Interviewer: The target is holo-[acyl-carrier-protein] synthase from Myxococcia: MRGIGTDIVDVRRLSRSMRRQASFVEMVFSENERRFCDAQPRPDRHYAARFAAKEAFLKALGMGVFGGVALREIEVVREPGGASLLRLGPTAAAALRQAGGDHPLLSLSHQREMALAFVVVP

The starting nanobody, numbered sequentially along its chain, is: QVQLQESGGGLVQPGGSLRLSCAASGSVSGILIAGWYRQAPGKQREPVAISFYLGSTAYAEPVKGRFTISRDNAQNKVYLQMNSLKPEDTAVYYCWLQVLSDLPPSWGQGTQVTVSS

The predicted pose of the binder on its target:
């Protein structure tokens, strides 16, 4: 096991950032993530969970990721049956390999206006 | 382009403190992730501390409890408060940040920290 990361995101604070910063959503979330989140009754909760997942992944890799991992490359994907997985683009996959890690495991949860992500890098 | 300038380094005795500052200028569209790396003579550059967008942080094990990263998004500044300094903390400290854009992460020129009795 190479690491564990967790992150808790205040949904309202993230929503504010998404409204106030030009291109925040495009720079942080993949097109697939945006389509999924925007189709949900409460898009902001799903955006917050995905943001938490991206930060948790970086934390699970430890300190070796400062070299610039594009957050949109740390993609949360919904499987049939409702499970969420991480799919990694090139810079994220390179960072995982440099940390000596394997396919990351993801768990998401939320309550009220808080989203939590937990990532294990075996 | 984003330009970074570190300051606050210097010579300090073991047990002392220093506060490093990093000022970002240029096309600063917003700081997404910021951090500090260090490089001791003859060693590879290693991460020290990272500050995530909504306030969570991470630290390298050797500095936990002694170093604190902080940021001022309004002034585009990042800080590293270093307490209880040890000789093994001697290194050039580099500021690093990623902005809300397609630009690659930016690095500063470094500031020397020397901890010597």

Designer: None of these binders has been made or assayed, so structures and outcomes alike are predictions.

Interviewer: The first step is p.Ser56Gly, in CDR2. The serine hydrogen-bonds to the target's Asp7 and Lys59. What happens?

Designer: The replacement is predicted to be severely damaging, and no reliable binding arrangement emerges. Glycine lacks the hydroxyl and loosens the backbone, and either could matter. The starting design remains the template, the best version so far, on which each step builds.

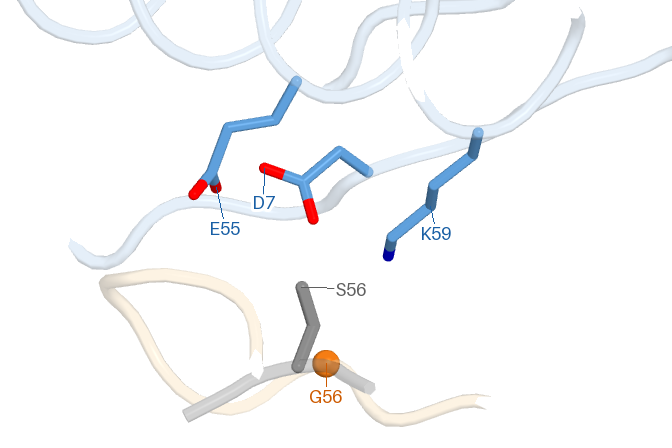
Binder p.Ser56Gly near target Asp7, Glu55 and Lys59, with the old side chain gray, the new one orange and target residues blue. Here and below, any dashes link polar atoms that lie close in one sampled model; only those that persist from model to model count as bonds in the text.

Interviewer: What about p.Leu54Phe? This CDR2 leucine rests against the target's Leu14 and Phe51.

Designer: Predicted binding is improved, and Phe54 joins the template. It keeps both partners, reaches the target's Val9 and Arg13, and makes a backbone hydrogen bond to Arg13. The larger ring probably fills this mostly nonpolar patch better.

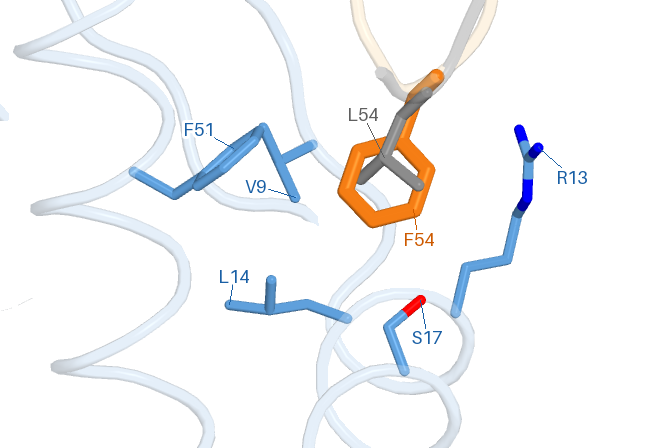
Binder p.Leu54Phe with target Val9, Arg13, Leu14 and Phe51.

Interviewer: Next is p.Phe52Leu, also in CDR2, where the ring lies against the target's Glu55, Leu58 and Lys59.

Designer: The modelled interface deteriorates. Leucine no longer reaches Leu58, and the binder's Trp96 trades target Phe66 for Gly68. Even charged residues have nonpolar stretches, and a broad ring seems to cover them better.

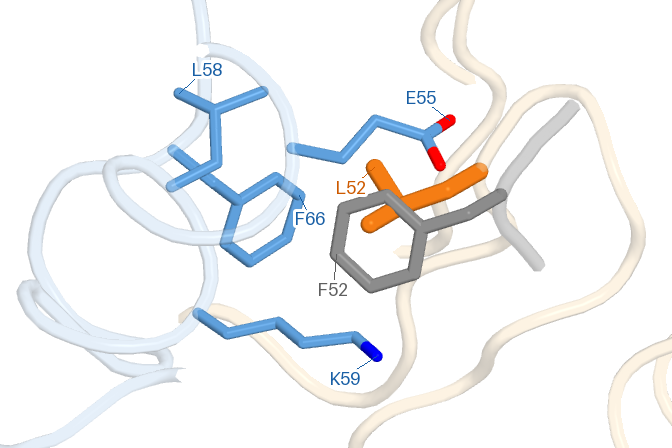
Binder p.Phe52Leu with target Glu55, Leu58, Lys59 and Phe66.

Interviewer: In CDR3, Leu100 contacts the target's Gln21 and Phe24. How does p.Leu100Ala fare?

Designer: It is predicted to be deleterious. Alanine touches the target's Met27 instead. The binder's Leu32 picks up target Phe24 and Val28, but apparently cannot make up for the missing bulk.

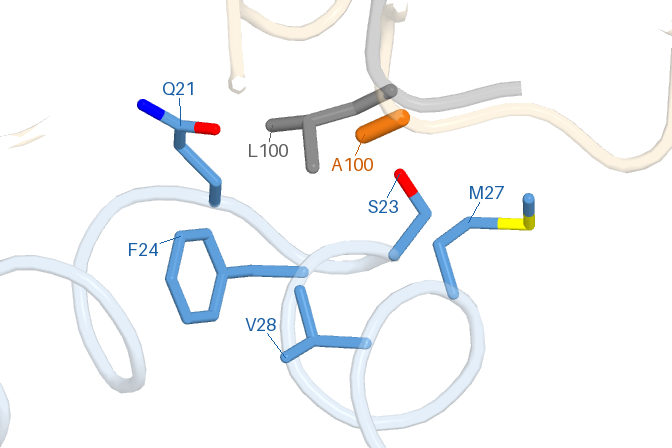
Binder p.Leu100Ala with target Gln21, Phe24, Met27 and Val28.

Interviewer: And p.Tyr53Glu? This CDR2 tyrosine sits against the target's Ser17, Phe24 and Phe51, hydrogen-bonding to Ser17 and, through the backbone, to Glu55.

Designer: Predicted binding is sharply reduced, and the model cannot place the binder with confidence. A negative charge between aromatic rings and near the acidic Glu55 is probably costly.

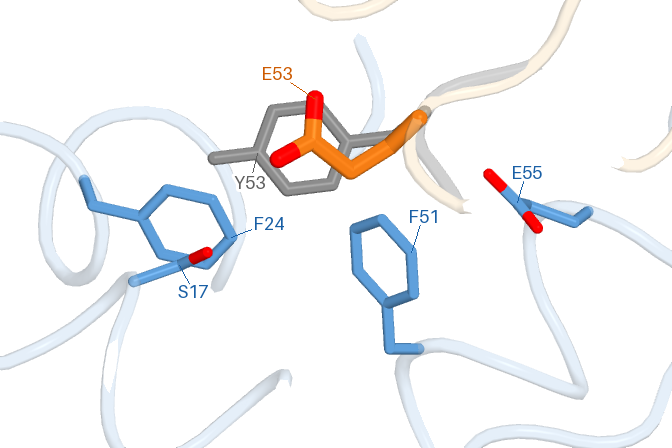
Binder p.Tyr53Glu with target Ser17, Phe24, Phe51 and Glu55.

Interviewer: Then comes p.Phe54Tyr, adding a hydroxyl to the ring that meets the target's Val9, Arg13, Leu14 and Phe51.

Designer: That is predicted to be damaging. Tyrosine loses Leu14 and the backbone bond to Arg13, while the binder's Trp96 leaves target Phe66. The hydroxyl may push the ring out of its preferred seat.

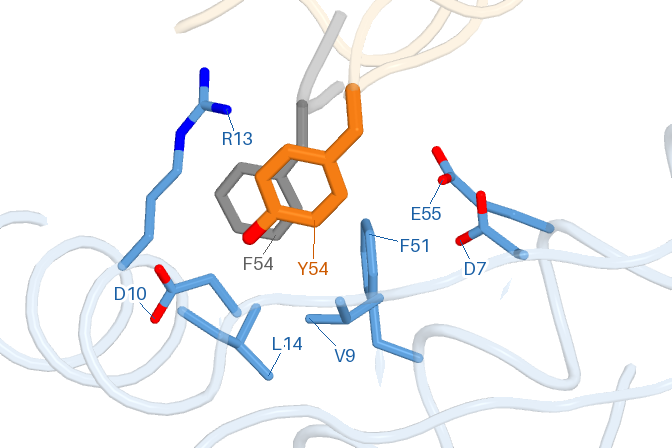
Binder p.Phe54Tyr with target Val9, Arg13, Leu14 and Phe51.

Interviewer: Consider p.Phe54Leu + p.Ala58Asp + p.Val99Thr + p.Leu100Phe. Phe54 occupies that same patch, Ala58 grazes target Met63, Val99 has no lasting partner, and Leu100 meets target Gln21 and Phe24.

Designer: Together they reduce predicted binding. Leu54 gives up packing with Val9 and Arg13, Asp58 leans on Met63, Thr99 stays unengaged, and Phe100 keeps the leucine's partners. The binder's Tyr37 gains a hydrogen bond to Met63's backbone, but its Tyr53 loses the one to target Glu55. Undoing Phe54 plausibly contributes, though the replacements cannot be separated here.

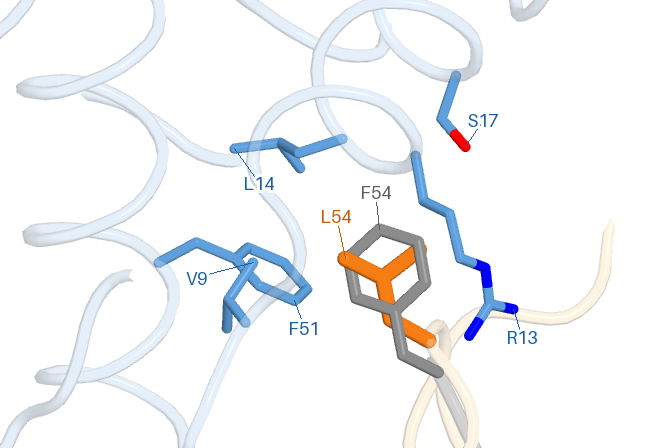
Binder p.Phe54Leu with target Val9, Arg13, Leu14 and Phe51.

Interviewer: How about p.Phe52Leu + p.Tyr53Leu + p.Leu100Phe + p.Ser101Gly? The two rings cover target Glu55, Leu58 and Lys59, and Ser17, Phe24 and Phe51, respectively. Leu100 meets target Gln21 and Phe24, and Ser101 brushes Met27.

Designer: The combination is predicted to be deleterious. Leu52 holds only Glu55, and Leu53 keeps both phenylalanines but neither hydrogen bond. Phe100 retains the same partners, and Gly101 makes a backbone bond to target Ser23. Leu52 was unfavorable alone, so this says little about the others.

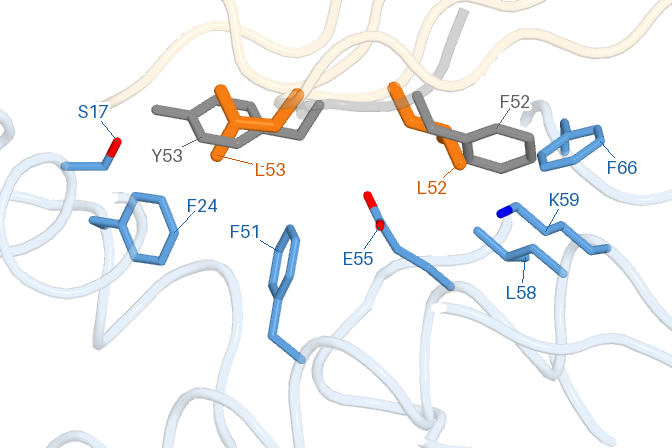
Binder p.Tyr53Leu and p.Phe52Leu with target Phe24, Phe51, Glu55, Leu58 and Lys59.

Interviewer: What does p.Phe54Trp do, at the contact with the target's Val9, Arg13, Leu14 and Phe51?

Designer: The modelled interface deteriorates drastically, leaving no dependable placement. Tryptophan is probably too large for a space that phenylalanine already fills.

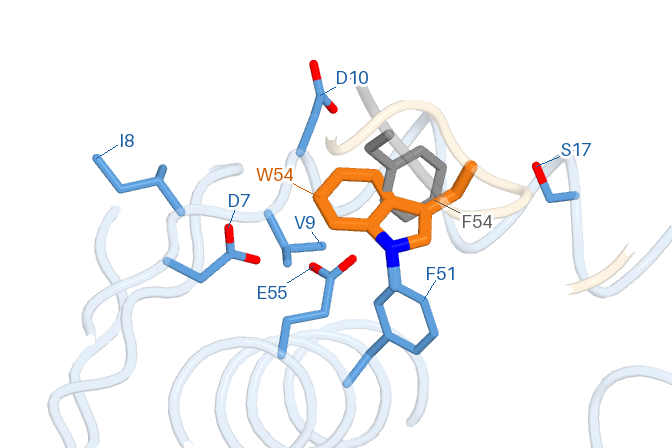
Binder p.Phe54Trp with target Asp7, Val9, Phe51 and Glu55.

Interviewer: Now p.Ile50Thr + p.Ser56Arg + p.Leu100Met + p.Ser101Gly. On the target, Ile50 touches Met63 and Phe66, Ser56 bonds to Lys59, Leu100 meets Gln21 and Phe24, and Ser101 skims Met27.

Designer: Predicted binding is greatly reduced. Thr50 and Met100 keep the old partners, and Gly101 makes little contact. Arg56 forms a salt bridge with target Asp7 and a bond to Ile8's backbone, but brings its positive charge near Lys59. The binder's Asp102 also loses its salt bridge to target Arg72. Both electrostatic costs may contribute, though neither is isolated.

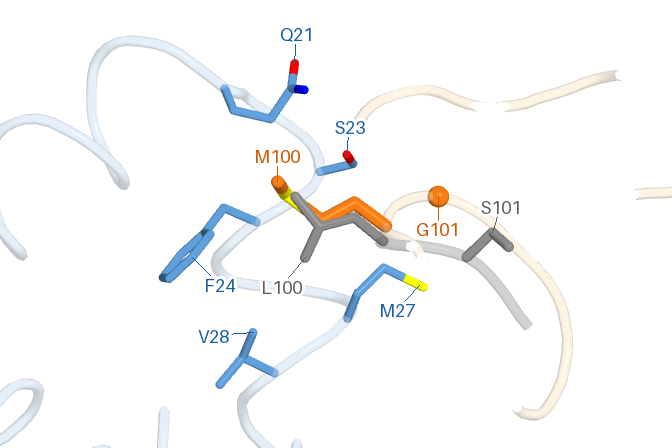
Binder p.Leu100Met and p.Ser101Gly with target Gln21, Ser23, Phe24 and Met27.

Interviewer: Take p.Ile33Arg + p.Phe54Leu + p.Ala58Ser + p.Leu100Phe. Ile33, in CDR1, lightly touches target Leu58 and Phe66, and Ala58 grazes Met63. Phe54 and Leu100 sit in their usual patches, by target Leu14 and Phe24 respectively.

Designer: This set is predicted to be damaging. Arg33 bonds to the backbone of target Val69, Ser58 stays peripheral, and Phe100 adds no partners. Leu54 retreats to target Leu14 and Phe51, and the binder's Tyr53 again loses its bond to Glu55. The smaller residue at 54 is a likely contributor.

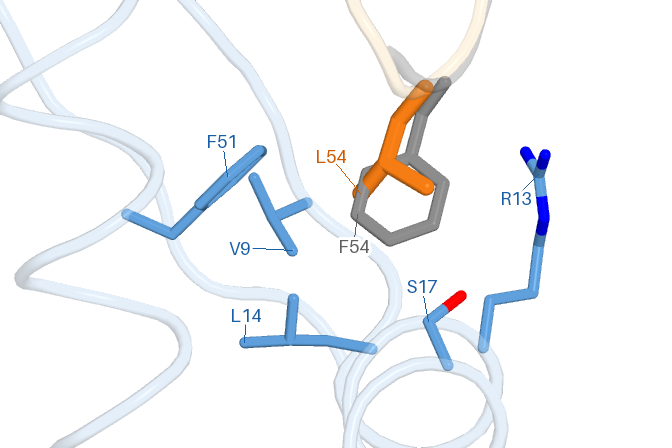
Binder p.Phe54Leu with target Val9, Arg13, Leu14 and Phe51.

Interviewer: And p.Phe52Trp, enlarging the ring against the target's Glu55, Leu58 and Lys59?

Designer: Predicted binding is reduced. Tryptophan keeps those partners and adds target Phe66, so the contacts do not explain the result.

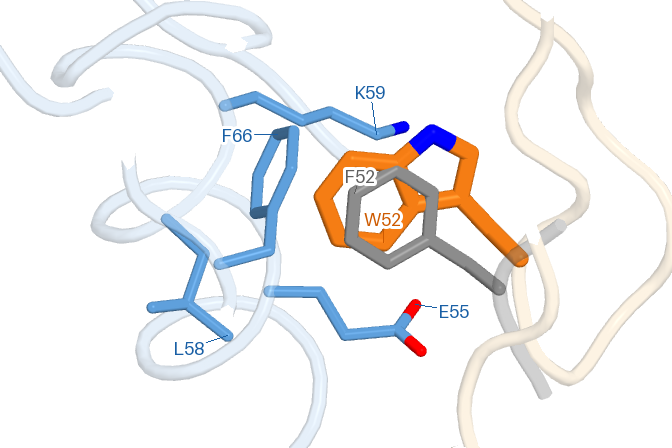
Binder p.Phe52Trp with target Glu55, Leu58, Lys59 and Phe66.

Interviewer: Next is p.Ala58Met, in CDR2. The alanine only just reaches the target's Met63.

Designer: It is predicted to be advantageous, and the template now carries Met58 alongside Phe54. Methionine lies against the target's Lys59, Gly62, Met63 and Phe66. Its long, flexible, nonpolar chain probably covers loop surface that alanine leaves exposed.

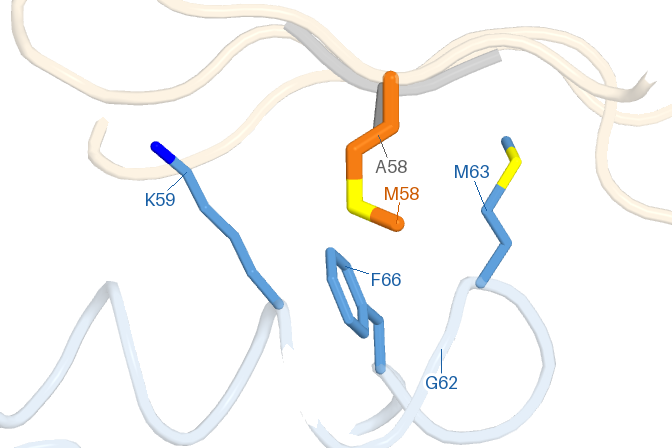
Binder p.Ala58Met with target Lys59, Gly62, Met63 and Phe66.

Interviewer: What of p.Tyr53Asn? The tyrosine still contacts target Ser17, Phe24 and Phe51, with its backbone bond to Glu55.

Designer: The modelled interface deteriorates. Asparagine keeps Phe51 and the backbone bond but loses Ser17 and Phe24. A short polar group seems a poor match for this aromatic surface.

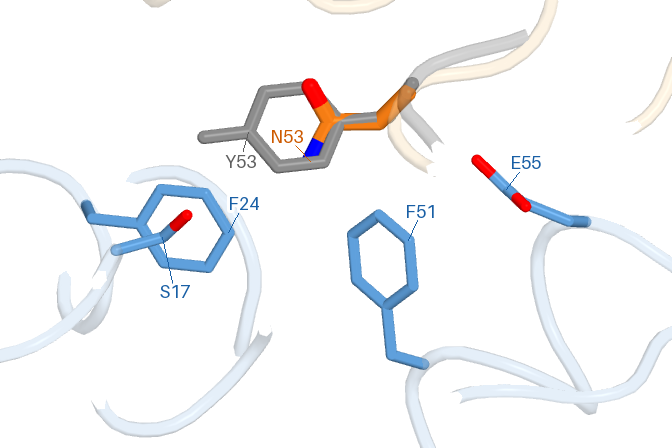
Binder p.Tyr53Asn with target Ser17, Phe24, Phe51 and Glu55.

Interviewer: Then p.Gly30Ile + p.Ile33Gln + p.Tyr53Leu + p.Leu103Thr. Gly30 in CDR1 and Leu103 in CDR3 have no consistent partners, Ile33 brushes target Leu58, and Tyr53 has the contacts just described.

Designer: The set is predicted to be beneficial, and all four enter the template. Ile30 now meets the target's Gln21 and Phe24. Leu53 gives up Ser17 but holds Phe24, Phe51 and the backbone bond to Glu55. Gln33 stays marginal and Thr103 unengaged. Elsewhere, the binder's Ser56 regains target Asp7, while its Phe52 loses target Phe66 and its Gln98 loses a bond to Val69. Extra nonpolar cover around Phe24 may help, but no single replacement can take the credit.

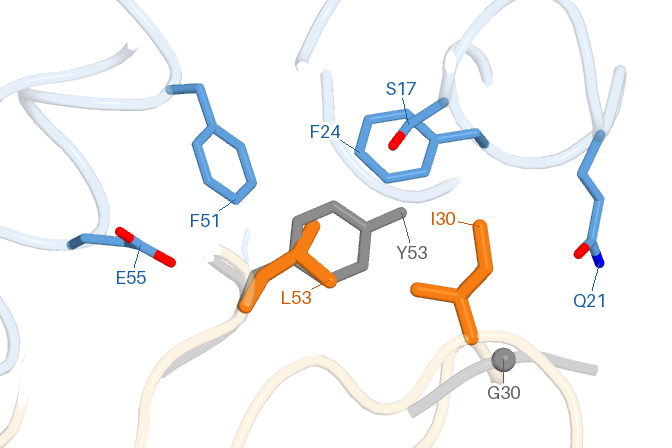
Binder p.Tyr53Leu and p.Gly30Ile with target Ser17, Gln21, Phe24, Phe51 and Glu55.

Interviewer: How does p.Phe54Asn + p.Tyr59Gly + p.Leu100Met + p.Pro105Asn fare? On the target, Phe54 covers Val9, Arg13, Leu14 and Phe51, and Leu100 covers Gln21, Phe24 and Met27. Tyr59 skims target Met63, and Pro105 skims Gly67 and Gly68.

Designer: It is predicted to be strongly deleterious. Asn54 exchanges its packing for hydrogen bonds to target Asp7 and Ile8's backbone. Met100 keeps only Met27, Gly59 and Asn105 hardly engage, and the binder's Leu32, Tyr37 and Ser56 lose contacts. The new polar bonds apparently cannot repay these combined losses.

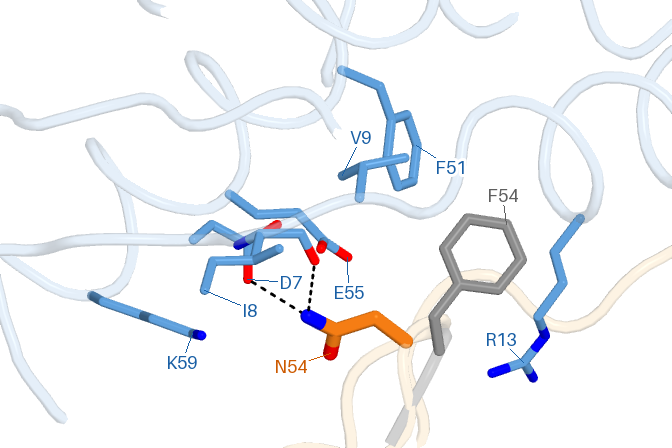
Binder p.Phe54Asn with target Asp7, Ile8, Val9, Arg13 and Phe51.

Interviewer: What about p.Phe52His, again at the target's Glu55, Leu58 and Lys59?

Designer: Predicted binding is steeply reduced. Histidine hydrogen-bonds to Glu55 and touches target Phe66, but abandons Leu58 and Lys59. The binder's Leu53 and Ser56 lose their bonds to target Glu55 and Asp7. A smaller, polar ring probably seats the loop less well.

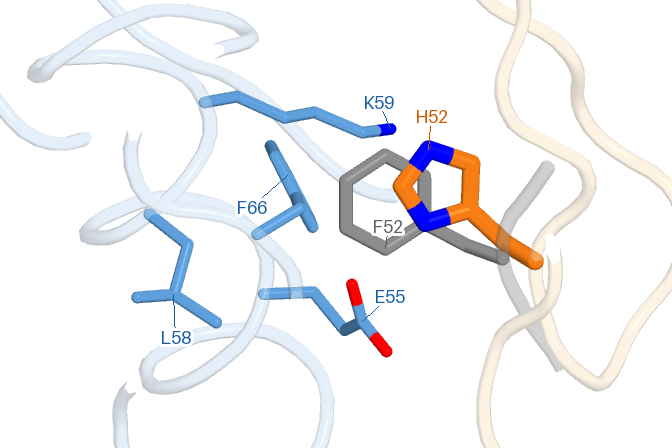
Binder p.Phe52His with target Glu55, Leu58, Lys59 and Phe66.

Interviewer: And p.Phe52Gln + p.Leu53Ile + p.Met58Tyr + p.Gln98Glu? Phe52 has those same partners, and Leu53 meets target Phe24, Phe51 and Glu55. Met58 covers target Lys59, Gly62 and Met63, and Gln98 grazes Gly68.

Designer: The modelled interface deteriorates severely. Gln52 keeps only Glu55, and Ile53 only Phe51. Tyr58 loses Gly62 and hydrogen-bonds to Lys59, while the binder's Ser56 loses both Asp7 and Lys59. Glu98 reaches target Ala70 and Leu71's backbone, which apparently cannot offset the disruption across CDR2.

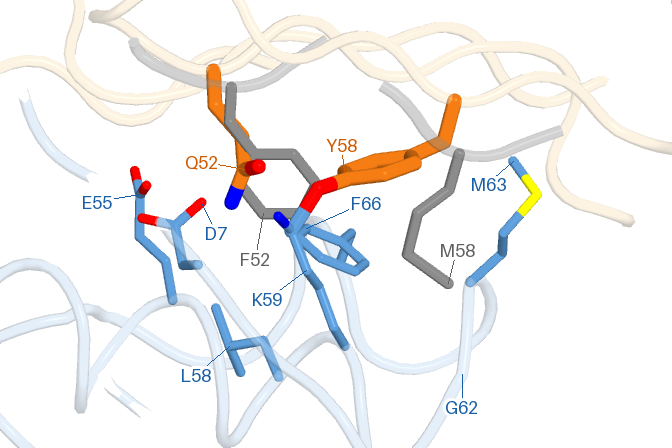
Binder p.Met58Tyr and p.Phe52Gln with target Glu55, Leu58, Lys59, Gly62 and Met63.

Interviewer: Which design comes out best overall?

Designer: The template carrying p.Gly30Ile + p.Ile33Gln + p.Tyr53Leu + p.Leu54Phe + p.Ala58Met + p.Leu103Thr. Its interface is confidently modelled, and predicted binding is greatly improved over the start. Its sequence is: QVQLQESGGGLVQPGGSLRLSCAASGSVSIILQAGWYRQAPGKQREPVAISFLFGSTMYAEPVKGRFTISRDNAQNKVYLQMNSLKPEDTAVYYCWLQVLSDTPPSWGQGTQVTVSS

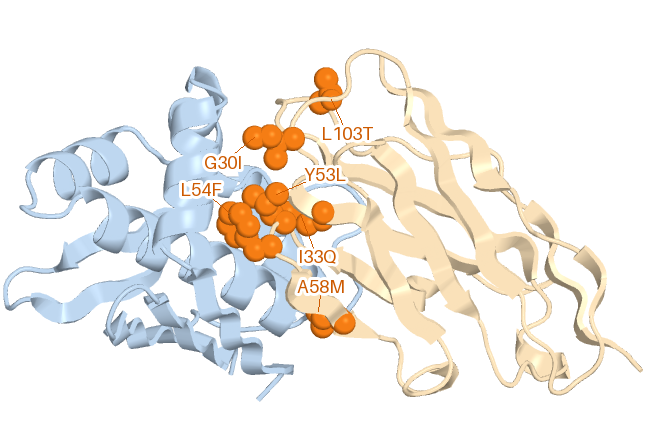
The whole final complex, with the target pale blue, the binder pale orange and side chains that differ from the start as orange spheres.

Interviewer: What does this target want from a binder?

Designer: The predictions favor well-fitted nonpolar side chains, centered on CDR2. Phenylalanine does best at binder position 52, over target Glu55, Leu58 and Lys59, and at 54, against Val9, Arg13, Leu14 and Phe51. Position 53 suits leucine or tyrosine, spanning target Phe24 and Phe51, and 58 suits methionine, beside target Met63. Ser56 offers a small hydroxyl between target Asp7 and Lys59.

Outside CDR2, the binder's Leu100 and Ile30 cover target Phe24, though Ile30's benefit is never isolated. Its Leu32 meets target Leu71, Asp102 pairs with Arg72, and the framework's Tyr37, Pro47 and Trp107 line the loop bearing Met63 and Phe66.

The predictions disfavor smaller, larger or more polar substitutes at 52 and 54, short polar or acidic residues at 53, glycine at 56 and alanine at 100. Arginine at 56 is suspect too. Here, a new hydrogen bond seldom appears to be worth the packing it displaces.